Reading a nanobody interface with acyl carrier protein, one mutation at a time

The target is an acyl carrier protein from Acidobacteriota. Its binding site is mostly helical: Ser42, Leu43, Val46, Thr47, Ala49, Phe50, Leu65 and Ala66 form a largely nonpolar surface, accompanied by the acidic Glu53, Glu54 and Glu62 and the loop residues Ala59 and Ile60. All structures here are predicted, and every judgment of binding is computed from them rather than measured.

The target sequence is: METIQQLETIQQHCIKLIATAKKVPPETLSPASTFDEVGLDSLDKVTLAFDVEEAYDIAIPESALATIDNIGAMAAAIQQAVAAKPVTPDSQTSTA

The starting nanobody is: EVQLVESGGGLVQAGGSLRLSCVASGITIGDNIWAWYRQPPGNERDWVATIKRDRARRADSVKGRFTVSRDNAKNTLYLQMNSLEPEDTATYYCWDHDNKIWGQGTLVTVSS

The two are predicted to dock like this:
């Protein structure tokens, strides 16, 4: 349940970023929307990747990014990357 | 006035290297998204590489051969081009994505 709501939140965040970048209403986009359908060029995709990597403090591997062709796939990759992160160093890691 | 000035282009043999510079004036590099584009003779402008702070990505066609970097102290962006091929012949432009500003361009000619 919590994981499903997290994914939906990430999906809406990606939709907002793309809608702002392409100057379209967010209502015209859905997780099924492909990047080709919305007209994202190479710079747009890279810009989106920078934005989400910064926002979630993650890294999306180039091989994974190459396979992501729609909003839902991007959101799933973000969720997976967030779940794989180590615990925040300042709060969990002691000096070894 | 904000200006972007590219330099470092020229004639180079295939397999050679060049380093392009883009000096920004009137603004600092900051957190802006910066890109390099190239326009081959008779073709449209193509994306080459993008950098934001310390994160960079490159087009597949130049991956492993080109490196983009920045020097905040000199307010300068760089494109290191290695293993150059004749297909890399183009006018290279830097682009400030946030302010929507193009540089004037610098010509790179790669001879076989």
């Amino acid at each position: 349940m919590e994981t499903i709501q997290q994914l939906e939140t990430i999906q809406q965040h990606c939709i907002k970023l793309i809608a702002t970048a392409k100057k379209v209403p967010p209502e015209t986009l859905s997780p099924a929307s492909t990047f080709d359908e919305v007209g994202l060029d190479s710079l747009d995709k890279v810009t989106l990747a920078f934005d989400v990597e910064e926002a979630y403090d993650i890294a999306i591997p180039e091989s994974a990014l190459a396979t992501i062709d729609n909003i839902g796939a991007m959101a799933a990759a973000i969720q997976q990357a967030v779940a794989a992160k180590p615990v925040t160093p300042d709060s969990q890691t002691s000096t070894a | 006035e904000v200006q972007l000035v590219e330099s470092g282009g020229g004639l180079v043999q295939a397999g050679g290297s060049l380093r392009l510079s883009c000096v920004a004036s009137g603004i600092t590099i900051g957190d802006n998204i910066w890109a390099w584009y190239r326009q081959p003779p008779g073709n449209e402008r193509d994306w080459v590489a993008t950098i934001k702070r310390d994160r960079a990505r490159r087009a597949d066609s130049v991956k492993g051969r080109f490196t983009v970097s920045r020097d905040n102290a000199k307010n300068t962006l760089y494109l290191q081009m290695n293993s150059l091929e004749p297909e890399d012949t183009a006018t290279y432009y830097c682009w400030d994505h946030d302010n929507k500003i193009w540089g004037q361009g610098t010509l790179v000619t790669v001879s076989s």

Residues are numbered sequentially along each chain, not by an antibody scheme. Each variant is made from the baseline, meaning the best design so far, and is compared with it.

What happens with p.Thr50Tyr, which puts an aromatic ring in the binder's CDR2 loop? The variant is about as good a predicted binder as the start, which remains the baseline. Tyrosine touches the same target residues as threonine: Leu43, Val46 and Phe50. Elsewhere, gains that include a salt bridge from binder Arg58 to target Glu62 may offset losses that include one from binder Arg53 to target Glu54.

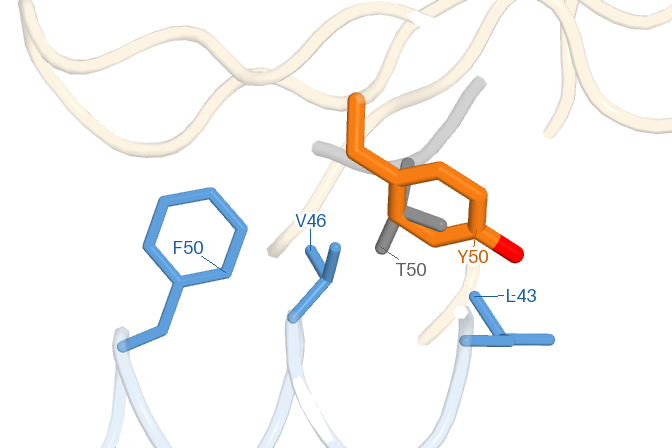
The p.Thr50Tyr mutation, with the old side chain in gray, the new one in orange, and target Leu43, Val46 and Phe50 in blue. Each close-up shows one of several predicted models, with close polar atoms joined by dashes; the discussion ignores those that don't recur across predictions.

How does tyrosine fare further along CDR2, in p.Arg57Tyr? This is a far better predicted binder, and it becomes the baseline. Arginine lies against target Val46, Phe50 and Leu65, forms salt bridges with Glu53 and Glu62, and hydrogen-bonds to the Ile60 backbone. Tyrosine gives up the salt bridges but keeps the rest, adding packing against Ala49, Glu53 and Glu62 and a hydrogen bond to Glu53.

Nearby, binder Arg55 gains contacts with target Ala59 and Ile60, and the backbone of binder Arg58 bonds to target Glu62, although binder Arg53 loses its salt bridge. A rigid ring with a polar tip seems well suited to this meeting of nonpolar and polar surfaces.

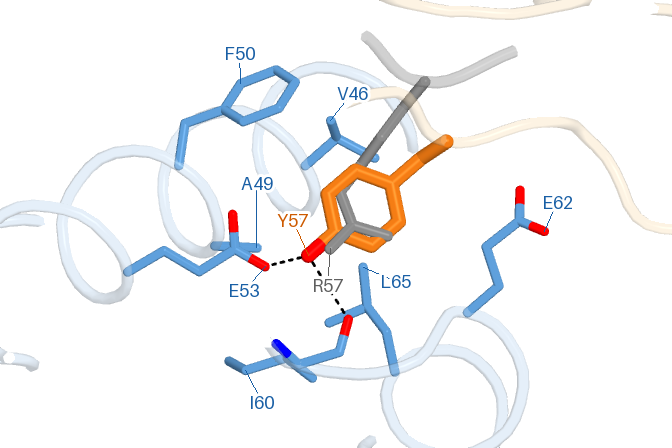
The p.Arg57Tyr mutation among target Val46, Ala49, Phe50, Glu53, Ile60, Glu62 and Leu65.

What comes of exchanging one positive residue for another next door, with p.Arg58Lys? The result is expected to be a much weaker binder. Lysine retains both the backbone hydrogen bond and the salt bridge to target Glu62, but lacks arginine's packing against that residue. Charge alone appears insufficient, and the broad, flat end of arginine may matter.

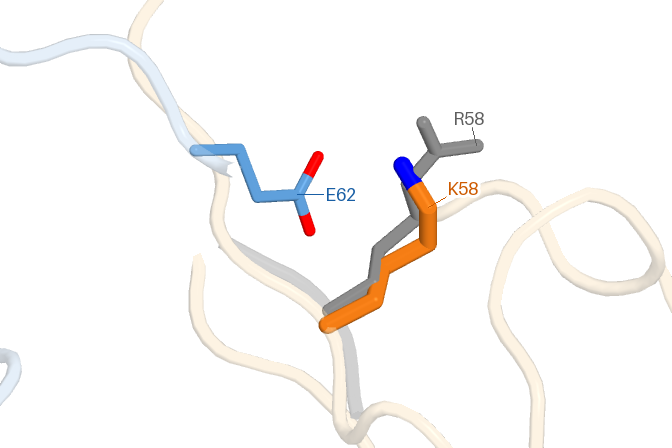
The p.Arg58Lys mutation beside target Glu62.

How does the largest side chain do at binder position 50, in p.Thr50Trp? It makes a far poorer predicted binder. Tryptophan meets the same three target residues as threonine, and binder Trp47 gains contact with target Leu43. However, binder Ile33 parts from target Thr47, and binder His97 from target Leu43, suggesting that the bulk disturbs neighboring packing.

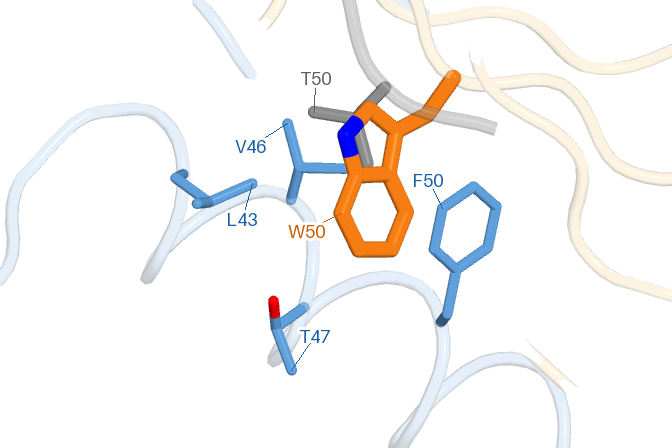
The p.Thr50Trp mutation with target Leu43, Val46, Thr47 and Phe50.

What does p.His97Tyr do in the binder's CDR3 loop? A weaker binder is expected. Histidine rests against target Leu43, while tyrosine reaches both Leu43 and Thr47. Meanwhile, Tyr37 of the binder's framework loses its own contact with Leu43, so the extra reach may come at a neighbor's expense.

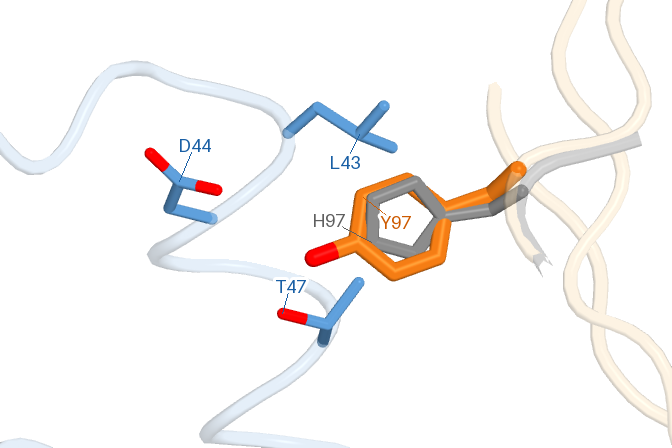
The p.His97Tyr mutation near target Leu43, Asp44 and Thr47.

What about a plain benzene ring at binder position 50, through p.Thr50Phe? This variant is a poorer predicted binder. The ring keeps threonine's three partners, and binder Arg55 gains packing against target Glu53, but two framework contacts disappear: binder Tyr37 with target Leu43, and binder Trp47 with target Val46. Again, added bulk finds no new partner and seems to unsettle existing ones.

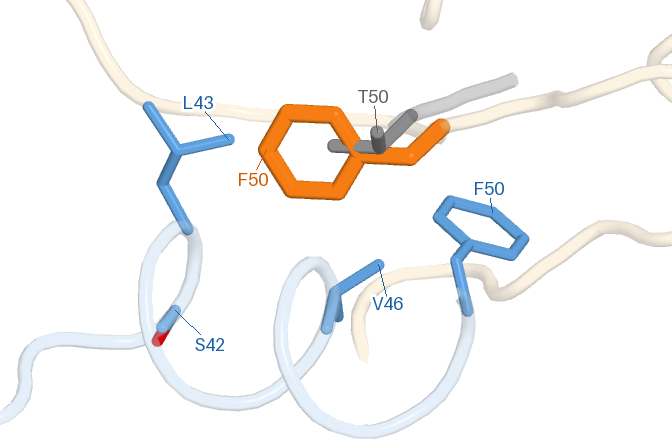
The p.Thr50Phe mutation with target Ser42, Leu43, Val46 and Phe50.

And if that position sheds a methyl group, in p.Thr50Ser? The variant is expected to be a weaker binder. Serine touches only target Phe50, giving up Leu43 and Val46, and no new contact appears elsewhere. A likely cost is that a polar hydroxyl remains beside a nonpolar surface with less packing to compensate.

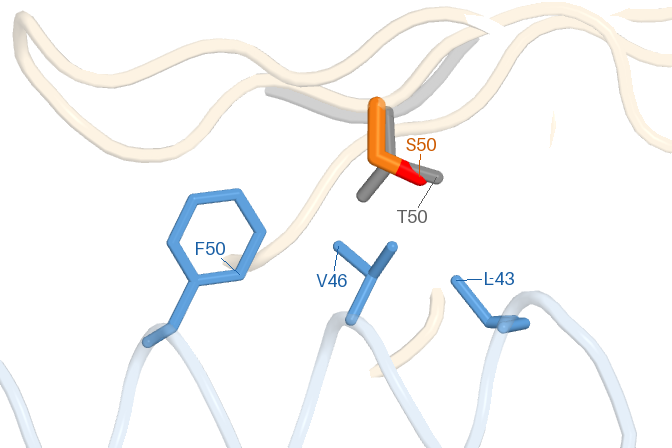
The p.Thr50Ser mutation with target Leu43, Val46 and Phe50.

What follows from p.Ile51Tyr, one step along CDR2? It yields a much poorer predicted binder. Both side chains merely graze target Phe50, and the only contact lost is between binder Tyr37 and target Leu43. The contacts do not readily explain so large a drop.

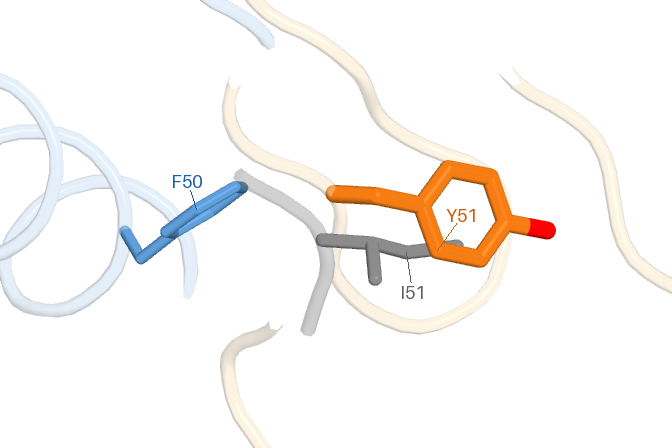
The p.Ile51Tyr mutation near target Phe50.

How does the design respond to p.Tyr57Gly, which removes a side chain altogether? It is expected to be a far weaker binder. Tyrosine packs against six target residues and makes two hydrogen bonds, whereas the glycine variant cannot be placed reliably on the target. Its contacts are therefore unknown, though lost packing and a more flexible loop are plausible causes.

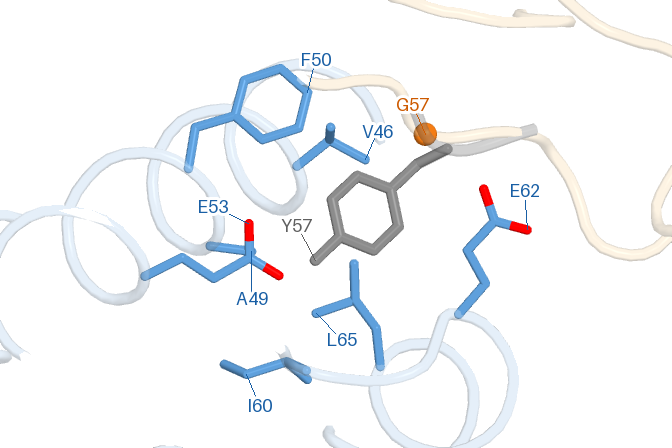
The p.Tyr57Gly mutation with target Val46, Ala49, Phe50, Glu53, Ile60, Glu62 and Leu65.

What does a smaller ring do there, in p.Tyr57His? Histidine gives a poorer predicted binder. It preserves contact with target Val46, Phe50 and Leu65, but loses Ala49, Glu53 and Glu62 along with both hydrogen bonds. It seems to cover the nonpolar part of the site while falling short of the polar partners.

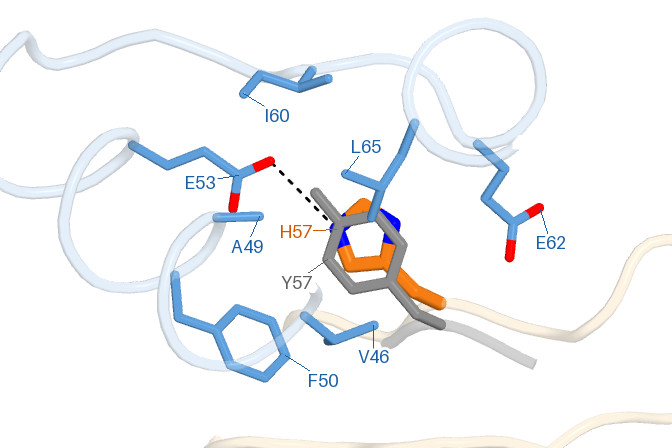
The p.Tyr57His mutation among target Val46, Ala49, Phe50, Glu53, Ile60, Glu62 and Leu65.

What if the same position takes a negative charge, with p.Tyr57Asp? The outcome is a far poorer predicted binder. No trustworthy arrangement of the complex emerges to compare with tyrosine's contacts. Chemically, aspartate offers little to a nonpolar patch and would probably be repelled by target Glu53 and Glu62.

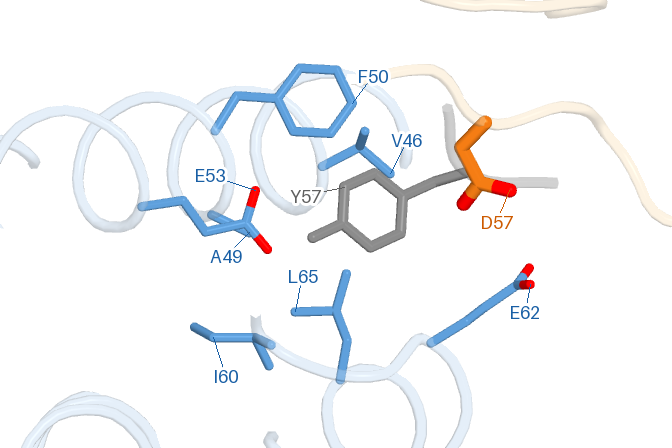
The p.Tyr57Asp mutation with target Val46, Ala49, Phe50, Glu53, Ile60, Glu62 and Leu65.

How does a nonpolar residue fare at binder position 58, in p.Arg58Leu? A much weaker binder is expected. The backbone hydrogen bond to target Glu62 survives, as it needs no particular side chain, but arginine's salt bridge and packing both go. Leucine appears to be a poor match for this acidic partner.

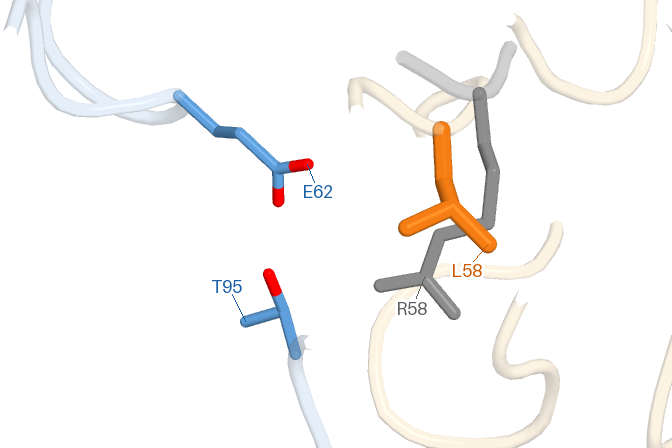
The p.Arg58Leu mutation with target Glu62 and Thr95.

What about leucine in CDR3 instead, through p.His97Leu? This is a far poorer predicted binder. Leucine touches target Leu43 as histidine does, but binder Tyr37 loses that contact, just as it does with tyrosine at position 97. Histidine may help the two binder residues share Leu43, although the contacts leave the size of the drop unexplained.

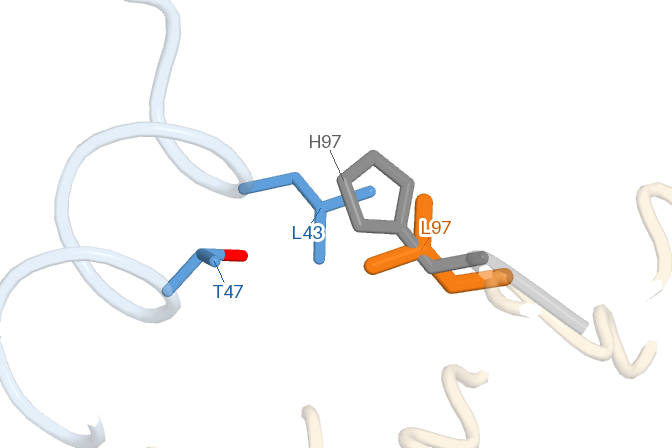
The p.His97Leu mutation beside target Leu43 and Thr47.

What is the effect of p.Arg55His, back in CDR2? The variant is expected to be a much weaker binder. Histidine keeps the contact with target Phe50 and the hydrogen bond to the Ile60 backbone, but it loses Ala59, and the salt bridge to Glu53 becomes a hydrogen bond. Being shorter and mostly uncharged, it probably cannot span these partners as arginine does.

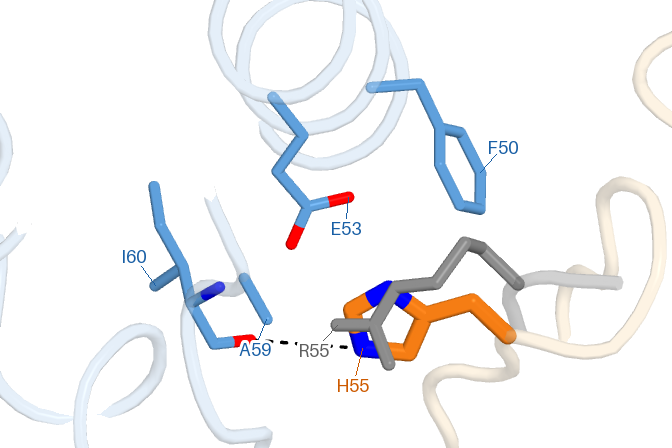
The p.Arg55His mutation with target Phe50, Glu53, Ala59 and Ile60.

What happens when binder position 50 carries only a methyl group, in p.Thr50Ala? Alanine makes a better predicted binder and joins Tyr57 in the new baseline. Like serine, it lets go of target Leu43 and Val46 and touches only Phe50. This time, however, binder Ala35 and Trp47 gain contact with target Leu43, and binder Arg55 packs against target Glu53. The contrast with serine suggests that a small residue helps when it also lacks a hydroxyl, letting the surrounding nonpolar surfaces settle together.

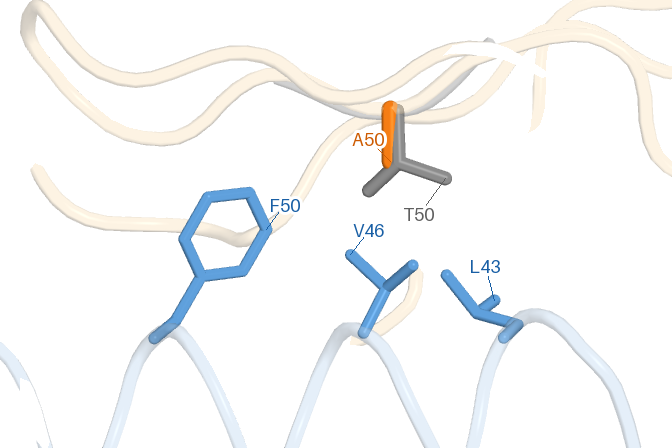
The p.Thr50Ala mutation with target Leu43, Val46 and Phe50.

How does this baseline take a long, flexible, neutral side chain, in p.Arg58Met? It becomes a poorer predicted binder. Methionine keeps only the backbone hydrogen bond to target Glu62, losing the salt bridge and packing. Taken with lysine and leucine, this suggests that both arginine's charge and its shape count.

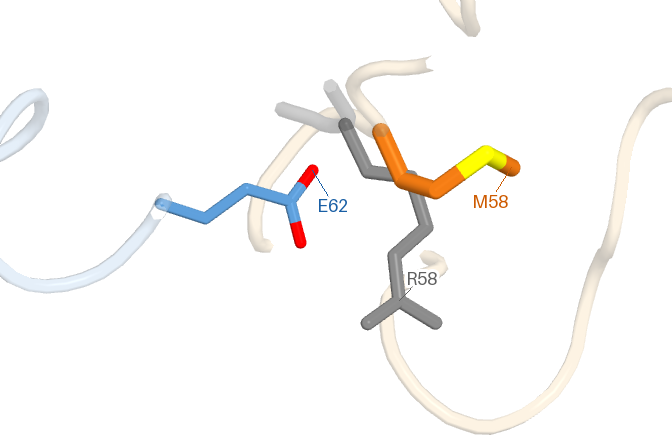
The p.Arg58Met mutation beside target Glu62.

What does a branched hydrocarbon do at binder position 57, in p.Tyr57Ile? The expectation is a far weaker binder. Isoleucine still meets target Val46, Phe50 and Leu65, but tyrosine's other packing and both hydrogen bonds vanish, and binder Arg55 loses target Ala59. Nonpolar contact alone apparently cannot replace the ring and its hydroxyl.

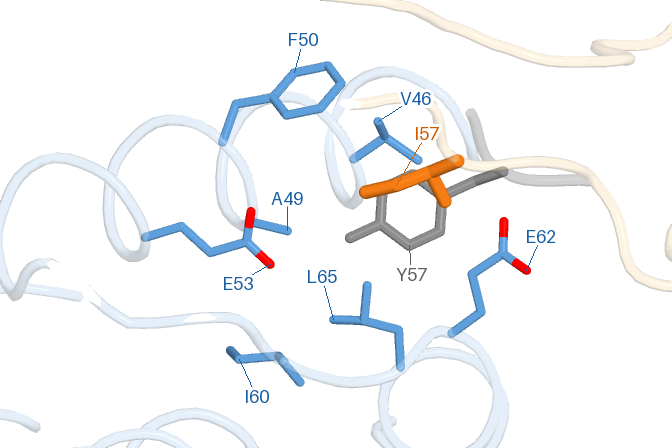
The p.Tyr57Ile mutation among target Val46, Ala49, Phe50, Glu53, Ile60, Glu62 and Leu65.

The best design overall is p.Thr50Ala + p.Arg57Tyr, a far better predicted binder than the start, with a confidently modelled interface.

Its sequence is: EVQLVESGGGLVQAGGSLRLSCVASGITIGDNIWAWYRQPPGNERDWVAAIKRDRAYRADSVKGRFTVSRDNAKNTLYLQMNSLEPEDTATYYCWDHDNKIWGQGTLVTVSS

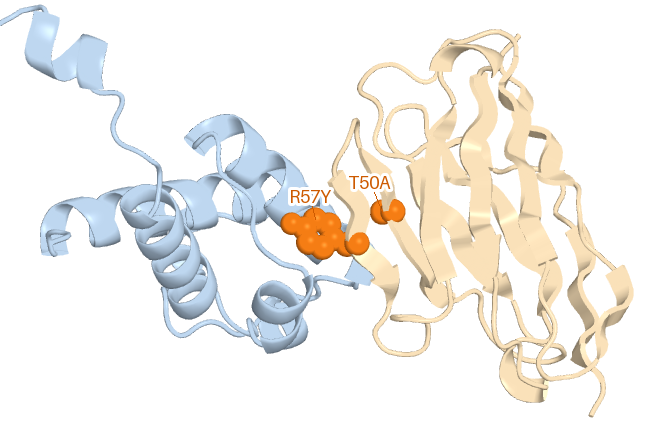
The whole final complex, with the target in pale blue, the binder in pale orange, and the side chains of p.Thr50Ala + p.Arg57Tyr as orange spheres.

Against this target, the predictions favor an interface centered on CDR2. Binder position 57 does best with tyrosine, which covers target Val46, Phe50 and Leu65 while hydrogen-bonding to Glu53 and the Ile60 backbone. Arginines at binder positions 55 and 58 pair with target Glu53 and Glu62, respectively, and binder Lys52, which is not varied here, pairs with target Glu54. Binder position 50 favors small, nonpolar alanine, with binder Ala35, Tyr37, Trp47 and His97 gathered around target Leu43.

The predictions argue against shorter, acidic or purely aliphatic residues at binder position 57, against histidine at 55, and against replacing Arg58, even with lysine. At binder position 50, aromatic rings are neutral at best and serine is unfavorable. Tyrosine at 51 and tyrosine or leucine at 97 are also best avoided, and each comes with the loss of binder Tyr37's contact with target Leu43.